Researcher: The target is CGI121, a subunit of the EKC/KEOPS complex from Lipomycetaceae, and the design is a 67-residue minibinder.

Target sequence: MASGLTLRLPQFPHSSVHIGLYTSVTNASMIRRELLSGNTRYSYAFVDPRCVLSLAHVLAAVYRALTDMEAGGMRTRTLSSEIVFAFGGTMNIADTLRRFGINDDSDSLLVVKVDTDQVERSNSVWDDLGEIVQGTSIPATDENIAPLTDVEIVRKNYKIQEGISLDDRSEATKVVSGAIALRGYL

Starting design: MKNLSEKEIEKVVKKASKLQIQALEKIPKRFKNEEIKKEYKELLKELKENPNPEIVKKLVKLIKLMN

Computed backbone of the complex, before any changes:
Amino acid sequence: MASGLTLRLPQFPHSSVHIGLYTSVTNASMIRRELLSGNTRYSYAFVDPRCVLSLAHVLAAVYRALTDMEAGGMRTRTLSSEIVFAFGGTMNIADTLRRFGINDDSDSLLVVKVDTDQVERSNSVWDDLGEIVQGTSIPATDENIAPLTDVEIVRKNYKIQEGISLDDRSEATKVVSGAIALRGYL
Amino acid sequence: MKNLSEKEIEKVVKKASKLQIQALEKIPKRFKNEEIKKEYKELLKELKENPNPEIVKKLVKLIKLMN
Repeated sequence: MASGLTLRLPQFPHSSVHIGLYTSVTNASMIRRELLSGNTRYSYAFVDPRCVLSLAHVLAAVYRALTDMEAGGMRTRTLSSEIVFAFGGTMNIADTLRRFGINDDSDSLLVVKVDTDQVERSNSVWDDLGEIVQGTSIPATDENIAPLTDVEIVRKNYKIQEGISLDDRSEATKVVSGAIALRGYL
Repeated sequence: MKNLSEKEIEKVVKKASKLQIQALEKIPKRFKNEEIKKEYKELLKELKENPNPEIVKKLVKLIKLMN
């Protein structure tokens, strides 16, 4: 059964946030090719779950992208690409999309889609994603994210000193959430 | 493997919102304009009580003025 998480953020009540998690993905290179060609059917935030600590970490990126969209400060062409860009602690768009986004050899994917209330869908977001992603849908939960996380990739991506432990996932989430929120204001 | 319940979703959203607010509280410390910082802090208090995107827009506008 295809399943994912749908929620609304209090600060953005007119936007539905959809989060899906997929393993055993076999078509990442095709998805990436379609994304790069500008195919709007593939307009989702495809994120490498090895870079992701928790749902709160994902939502920190969603908060930042929506904040920048509402303030007229998006730096990428779409909200989906802005969400991937929001994961980064730097203003380098291409580097951030490469580090946090889908790669040709990705075998797991965390997928985020934000639909404003103006979006009308003929099919559920999960039916649409089921046609796009060739992989196994598993619940988008902290318990399912945790075994996919590579904490050393997280350390590298956010330049966290080797002496600082990432074993406490909640504390690590606070560190990366702060980096996302403060990007560009340091 | 089980999907989150509505109650569990509410907890995730509350945690994420708390982290967002905590991060926004750190921004004024980097700027010197005390009148704009005071206005920012008042809007942030209002955002906590009445979350909406119009308050977020005002906060971002003030951040640009604090530079």

How does it sit?

Modeller: Every structure and binding effect here is computed rather than measured. The binder's opening loop lies against target L5 and the stretch from I138 to T141. Helix 1 runs past target L7, L55, L59 and Y63 to L182 and Y185, with binder S17 hydrogen-bonding to target Q11. Helix 2 and the following loop meet the target's loop around Q11, while helix 3 covers target F12, T67, E70, A71 and Y185.

Researcher: With that as the template, what does A16V in helix 1 do?

Modeller: It is predicted to be very harmful. Alanine rests against target L59; valine keeps that contact and adds target A56, but binder P53 loses target F12. A branched side chain may hold the helix too far off this surface.

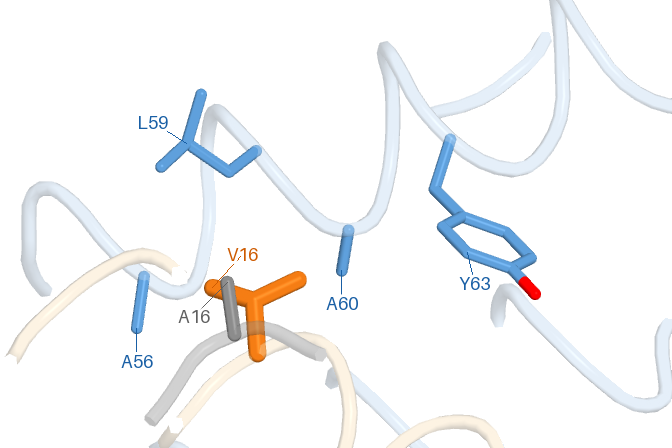
A16V beside target A56, L59, A60 and Y63, with the old side chain gray, the new one orange and target residues blue. Each close-up shows one of several predicted models, with close polar atoms joined by dashes; the text goes by what most predictions agree on, which may be fewer bonds.

Researcher: What about its neighbour, K15A?

Modeller: That underperforms in silico. Lysine only grazes target S170, alanine makes no lasting contact, and binder P53 again leaves target F12. The lysine may contribute through its length or charge, though so faint a contact says little.

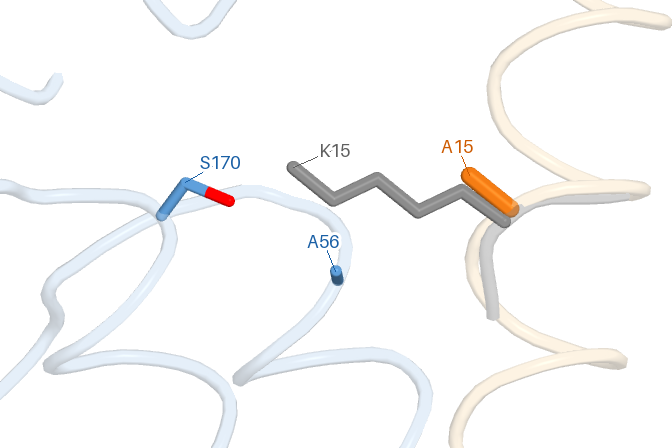
K15A with target A56 and S170.

Researcher: And P51L, in the loop before helix 3?

Modeller: The swap is predicted to do considerable harm. Both residues lie against target P10 and Q11. Binder V13 gains target L9, but binder L47 loses target Q11, and binder P53 and V56 lose target F12. Proline's rigidity probably keeps this corner shaped to the target's loop.

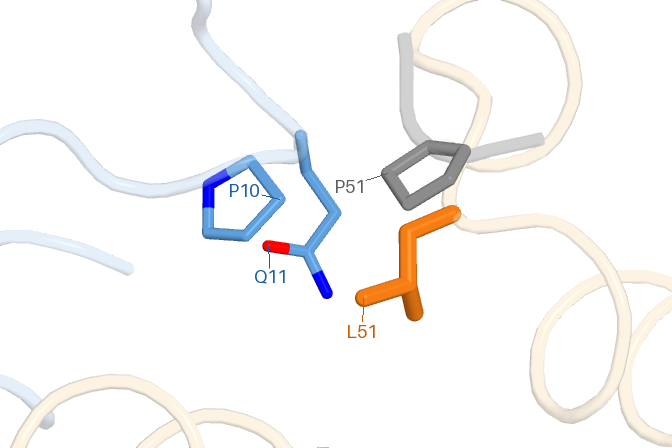
P51L with target P10 and Q11.

Researcher: How does K2Y fare in the opening loop?

Modeller: It underperforms the template in silico. Tyrosine skims target P139 and T141 just as lysine does, so the contacts leave the decline unexplained.

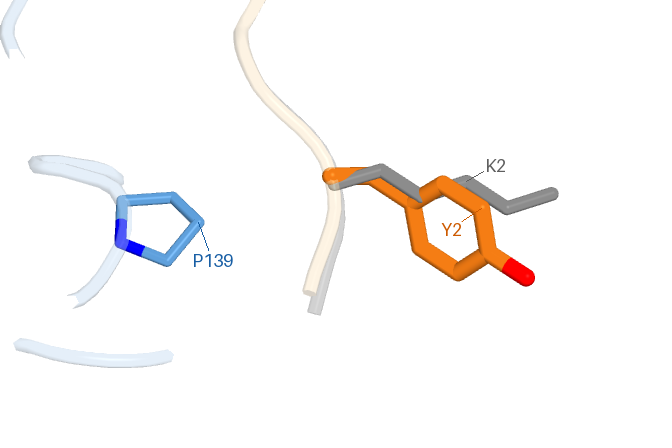
K2Y near target P139.

Researcher: Suppose M1S, I9D and K15W come together.

Modeller: The combination is predicted to be severely harmful, and it cannot be placed reliably on the target. In the template, M1 contacts target I138 and P139, I9 contacts target L5 and L7, and K15 brushes target S170. Aspartate would be a poor partner for leucines, but the swaps cannot be judged separately.

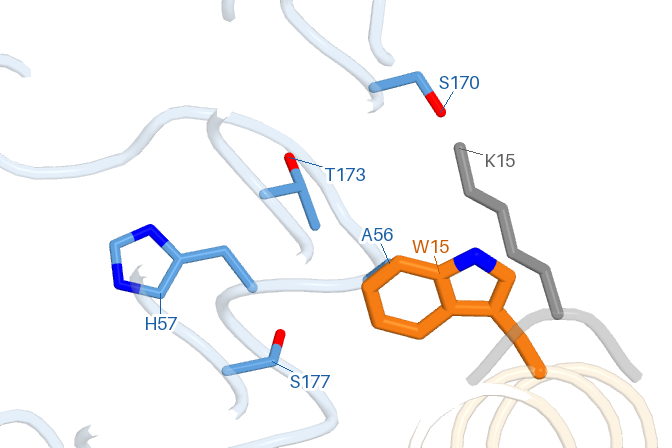
K15W, with the variant laid onto the earlier pose, beside target A56, H57, S170, T173 and S177.

Researcher: What happens with I9F, S17A and I63L?

Modeller: They underperform badly in silico, again leaving the binding pose uncertain. Phenylalanine changes the shape facing target L5 and L7, alanine removes the hydroxyl that bonds to target Q11, and leucine alters the branching beside target Y185. Any of these could be responsible.

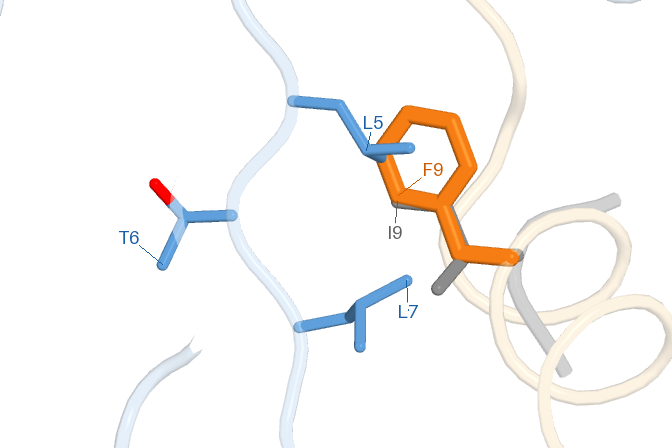
I9F with target L5, T6 and L7.

Researcher: And M1F on its own?

Modeller: It is predicted to be harmful. The ring retains methionine's contacts with target I138 and P139 and also reaches N144. A flexible chain may suit this spot better, although no lost contact accounts for the result.

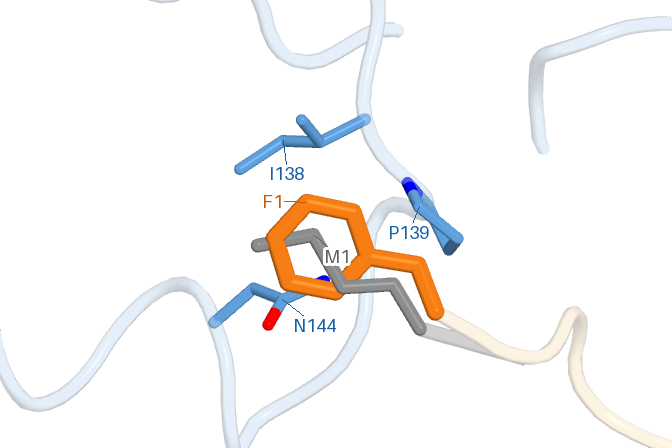
M1F with target I138, P139 and N144.

Researcher: What about N3H, in the same loop?

Modeller: This one is predicted to be harmless, performing about like the template, which stays unchanged. Asparagine lightly touches target S3, G4 and P139, whereas histidine settles against P139. That firmer contact brings no evident benefit.

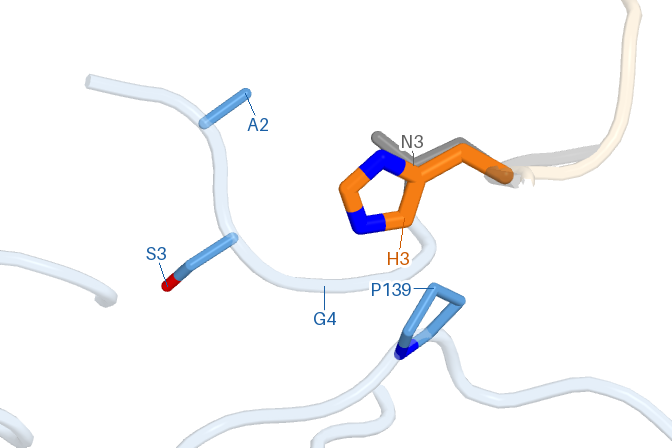
N3H with target A2, S3, G4 and P139.

Researcher: Further along helix 1, how does A23V do?

Modeller: In silico, it underperforms. Alanine sits just within reach of target A181 and L182. Valine presses against target G178 and A181, and binder L19 picks up target S177. As at position 16, the added contacts may reflect crowding.

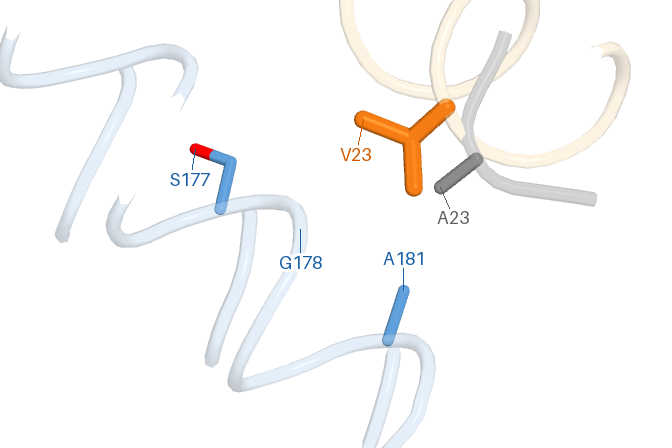
A23V with target S177, G178 and A181.

Researcher: Take S17E, Q20L and I63F together.

Modeller: The set is predicted to be harmful. Each keeps its partner: glutamate still hydrogen-bonds to target Q11 and now leans on it, leucine meets target Y63, and phenylalanine meets target Y185. Elsewhere, binder V13, L19 and M66 gain contacts, but binder L47 loses target Q11 and binder P53 loses target F12 and E70. That loosening may outweigh the gains, though no single swap can be blamed.

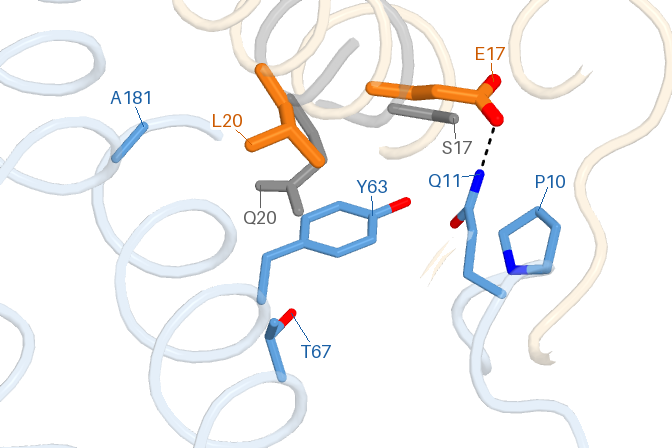
S17E and Q20L with target P10, Q11, Y63, T67 and A181.

Researcher: What does V60E do in helix 3?

Modeller: It underperforms by a wide margin in silico. Valine sits against target A71. Glutamate keeps that, reaches target T67 and hydrogen-bonds to target Y185, while binder K64 bonds to the backbone of target A71. However, the new negative charge lies close to target D68, and repulsion is a likely cost. Binder L47 also loses target Q11, and binder P53 loses target E70.

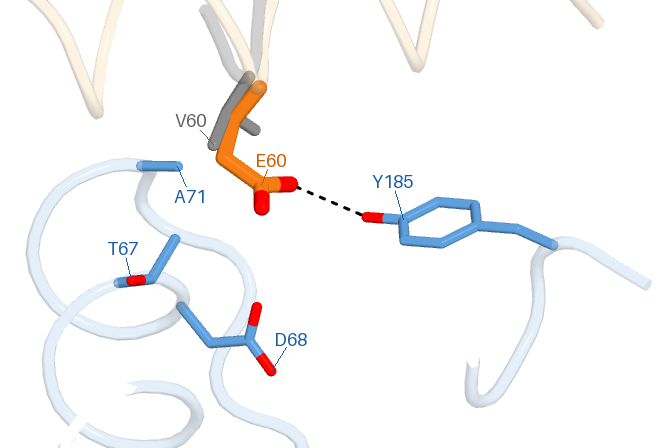
V60E with target T67, D68, A71 and Y185.

Researcher: And I21S, back in helix 1?

Modeller: That swap is predicted to be harmful. Isoleucine grazes target Q11, while serine has no stable target contact, and binder S17 shifts its hydrogen bond from target Q11 to Y63. The larger side chain may help hold the arrangement around that glutamine.

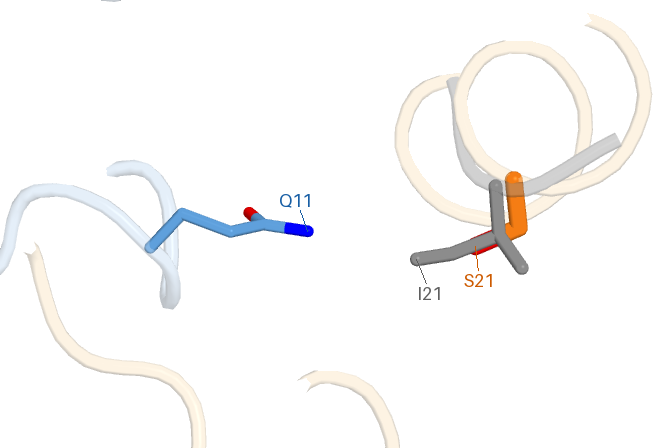
I21S near target Q11.

Researcher: How about L4N in the opening loop?

Modeller: It is predicted to be strongly harmful. Leucine nestles against target L5 and T141, but the polar asparagine finds no lasting partner, and binder M1 lets go of target P139. This suggests that the leucine is a hydrophobic anchor for the loop.

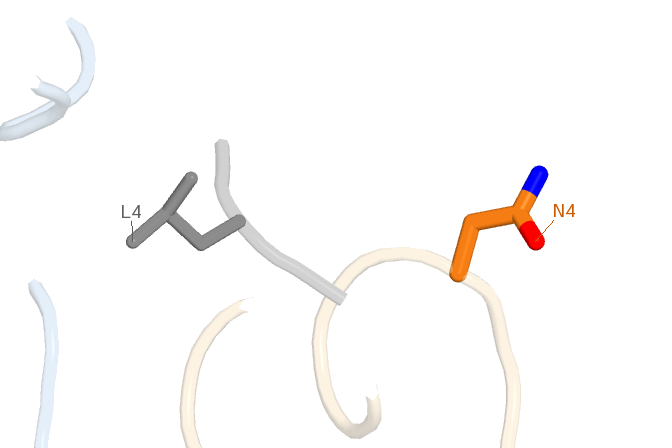
L4N, with the old binder laid onto the new pose and no target residue close enough to draw.

Researcher: What comes of L47F in helix 2?

Modeller: The variant underperforms in silico. Phenylalanine contacts target Q11 as leucine does, and binder M66 gains target Y185. Those contacts offer no clear reason for the drop.

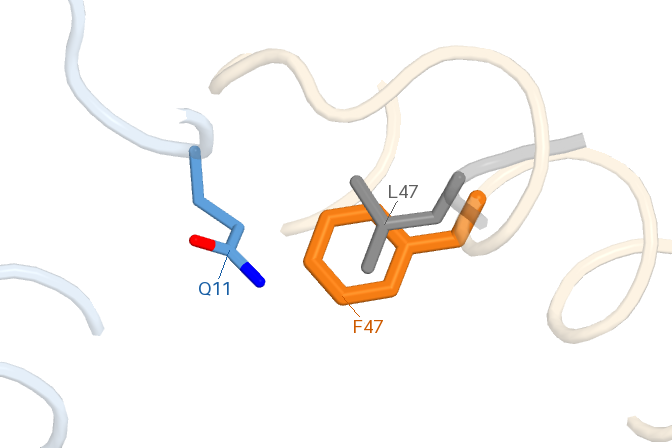
L47F with target Q11.

Researcher: And V12Y in helix 1?

Modeller: Substantial harm is predicted. Tyrosine preserves valine's contact with target L55 and extends to hydrogen-bond with target D142. Binder V13, A16 and M66 gain contacts too, but binder L47 loses target Q11. Accommodating the ring may shift the binder at a cost the new bond cannot repay.

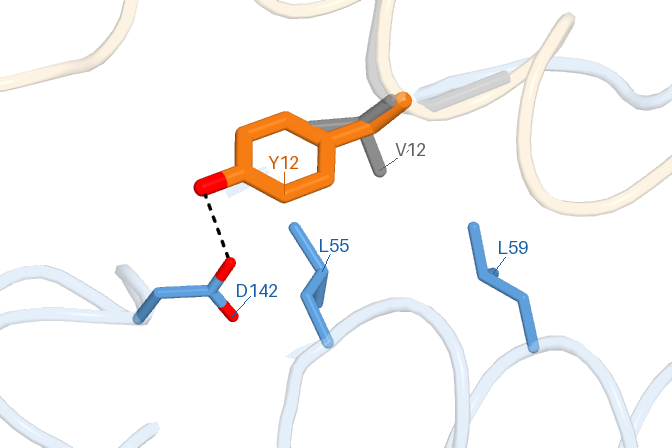
V12Y with target L55, L59 and D142.

Researcher: What about L24Y, in the same helix?

Modeller: It far outperforms the template in silico and takes its place. Leucine has no persistent target contact, while tyrosine just reaches target T67, and binder L19 gains target S177. These changes hardly explain so large a gain, especially as that L19 contact also appears in poorer variants. The ring may help seat helix 1.

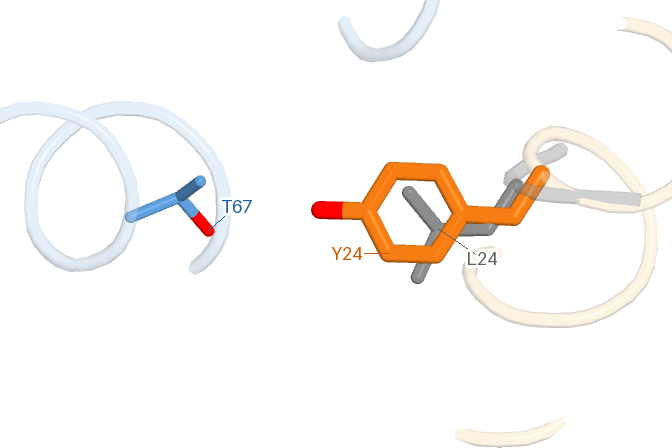
L24Y near target T67.

Researcher: With Y24 in place, how does Q20H do?

Modeller: It is predicted to be harmful, so Q20 stays. Histidine keeps glutamine's contact with target Y63 and adds target A181, while binder S17 now touches and hydrogen-bonds to target Y63. Glutamine's flexible polar chain may fit better than a ring, but the contacts do not settle it.

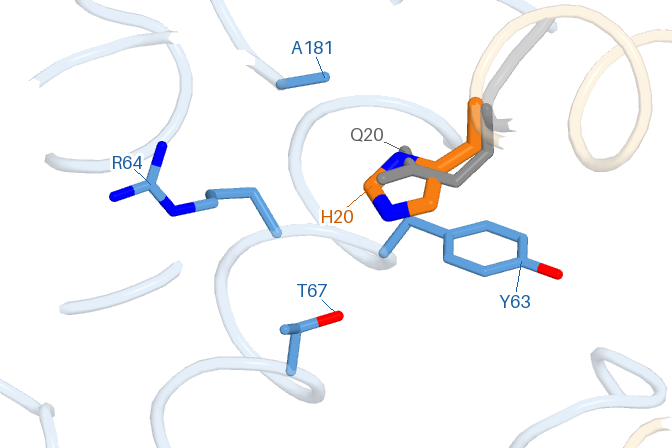
Q20H with target Y63, R64, T67 and A181.

Researcher: And K57R and K58E in helix 3, with M66R in the loop beyond?

Modeller: Together they are predicted to be helpful, and all enter the template. Lysine 57 lies against target E70, and arginine adds a salt bridge to it. Position 58 has no sustained target contact either way. Methionine 66 rests on target L186, whereas arginine lies along target Y185 and hydrogen-bonds to the backbone of G184 and Y185. Arginine's long, hydrogen-donating side chain suits both an acid and backbone carbonyls, but this round cannot divide the credit.

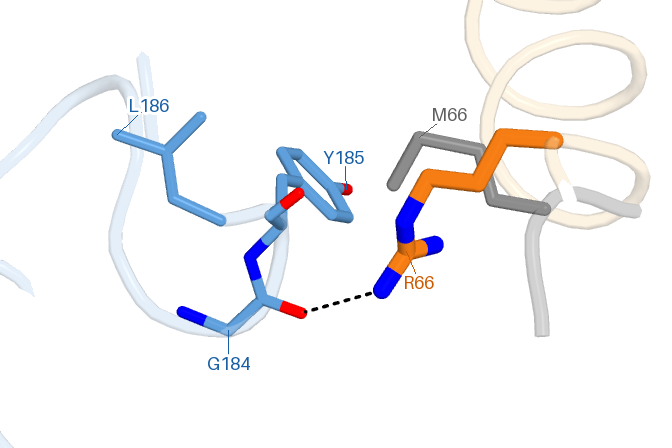
M66R with target G184, Y185 and L186.

Researcher: Which design comes out best overall?

Modeller: The one carrying L24Y, K57R, K58E and M66R. It far outperforms the start in silico, and its interface is predicted with confidence.

Final design: MKNLSEKEIEKVVKKASKLQIQAYEKIPKRFKNEEIKKEYKELLKELKENPNPEIVRELVKLIKLRN

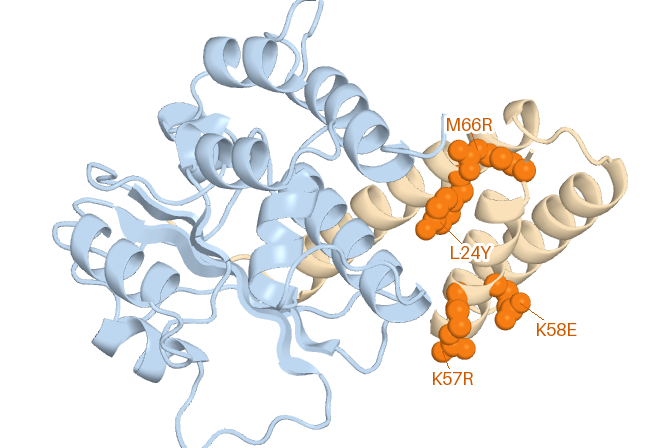
The whole final complex, with the target pale blue, the binder pale orange and side chains that differ from the start as orange spheres.

Researcher: So what does this target want from a binder?

Modeller: The predictions favor a close-fitting, largely nonpolar face. Binder L4, I9 and V13 cover target L5 and L7, V12 meets target L55, and A16 meets target L59. Position 4 appears to need a hydrophobic side chain, while 12, 16 and 23 do better small. Binder L47, P51, P53 and V56 hold the target's P10 to F12 loop, where poorer variants often lose contact, and the rigid P51 looks worth keeping. Binder Q20 suits target Y63, the uncharged V60 suits target A71, and I27, R30 and I63 cover target L182, L186 and Y185.

The predictions also favor tyrosine at 24 and, as a set with E58, arginines at 57 and 66 facing target E70 and the backbone of G184 and Y185. They argue against trimming binder K15 or I21, putting rings at 1, 2, 20 or 47, and bringing an acid near target D68. Extra contacts alone are a poor guide, since many variants that add them are predicted to bind less well.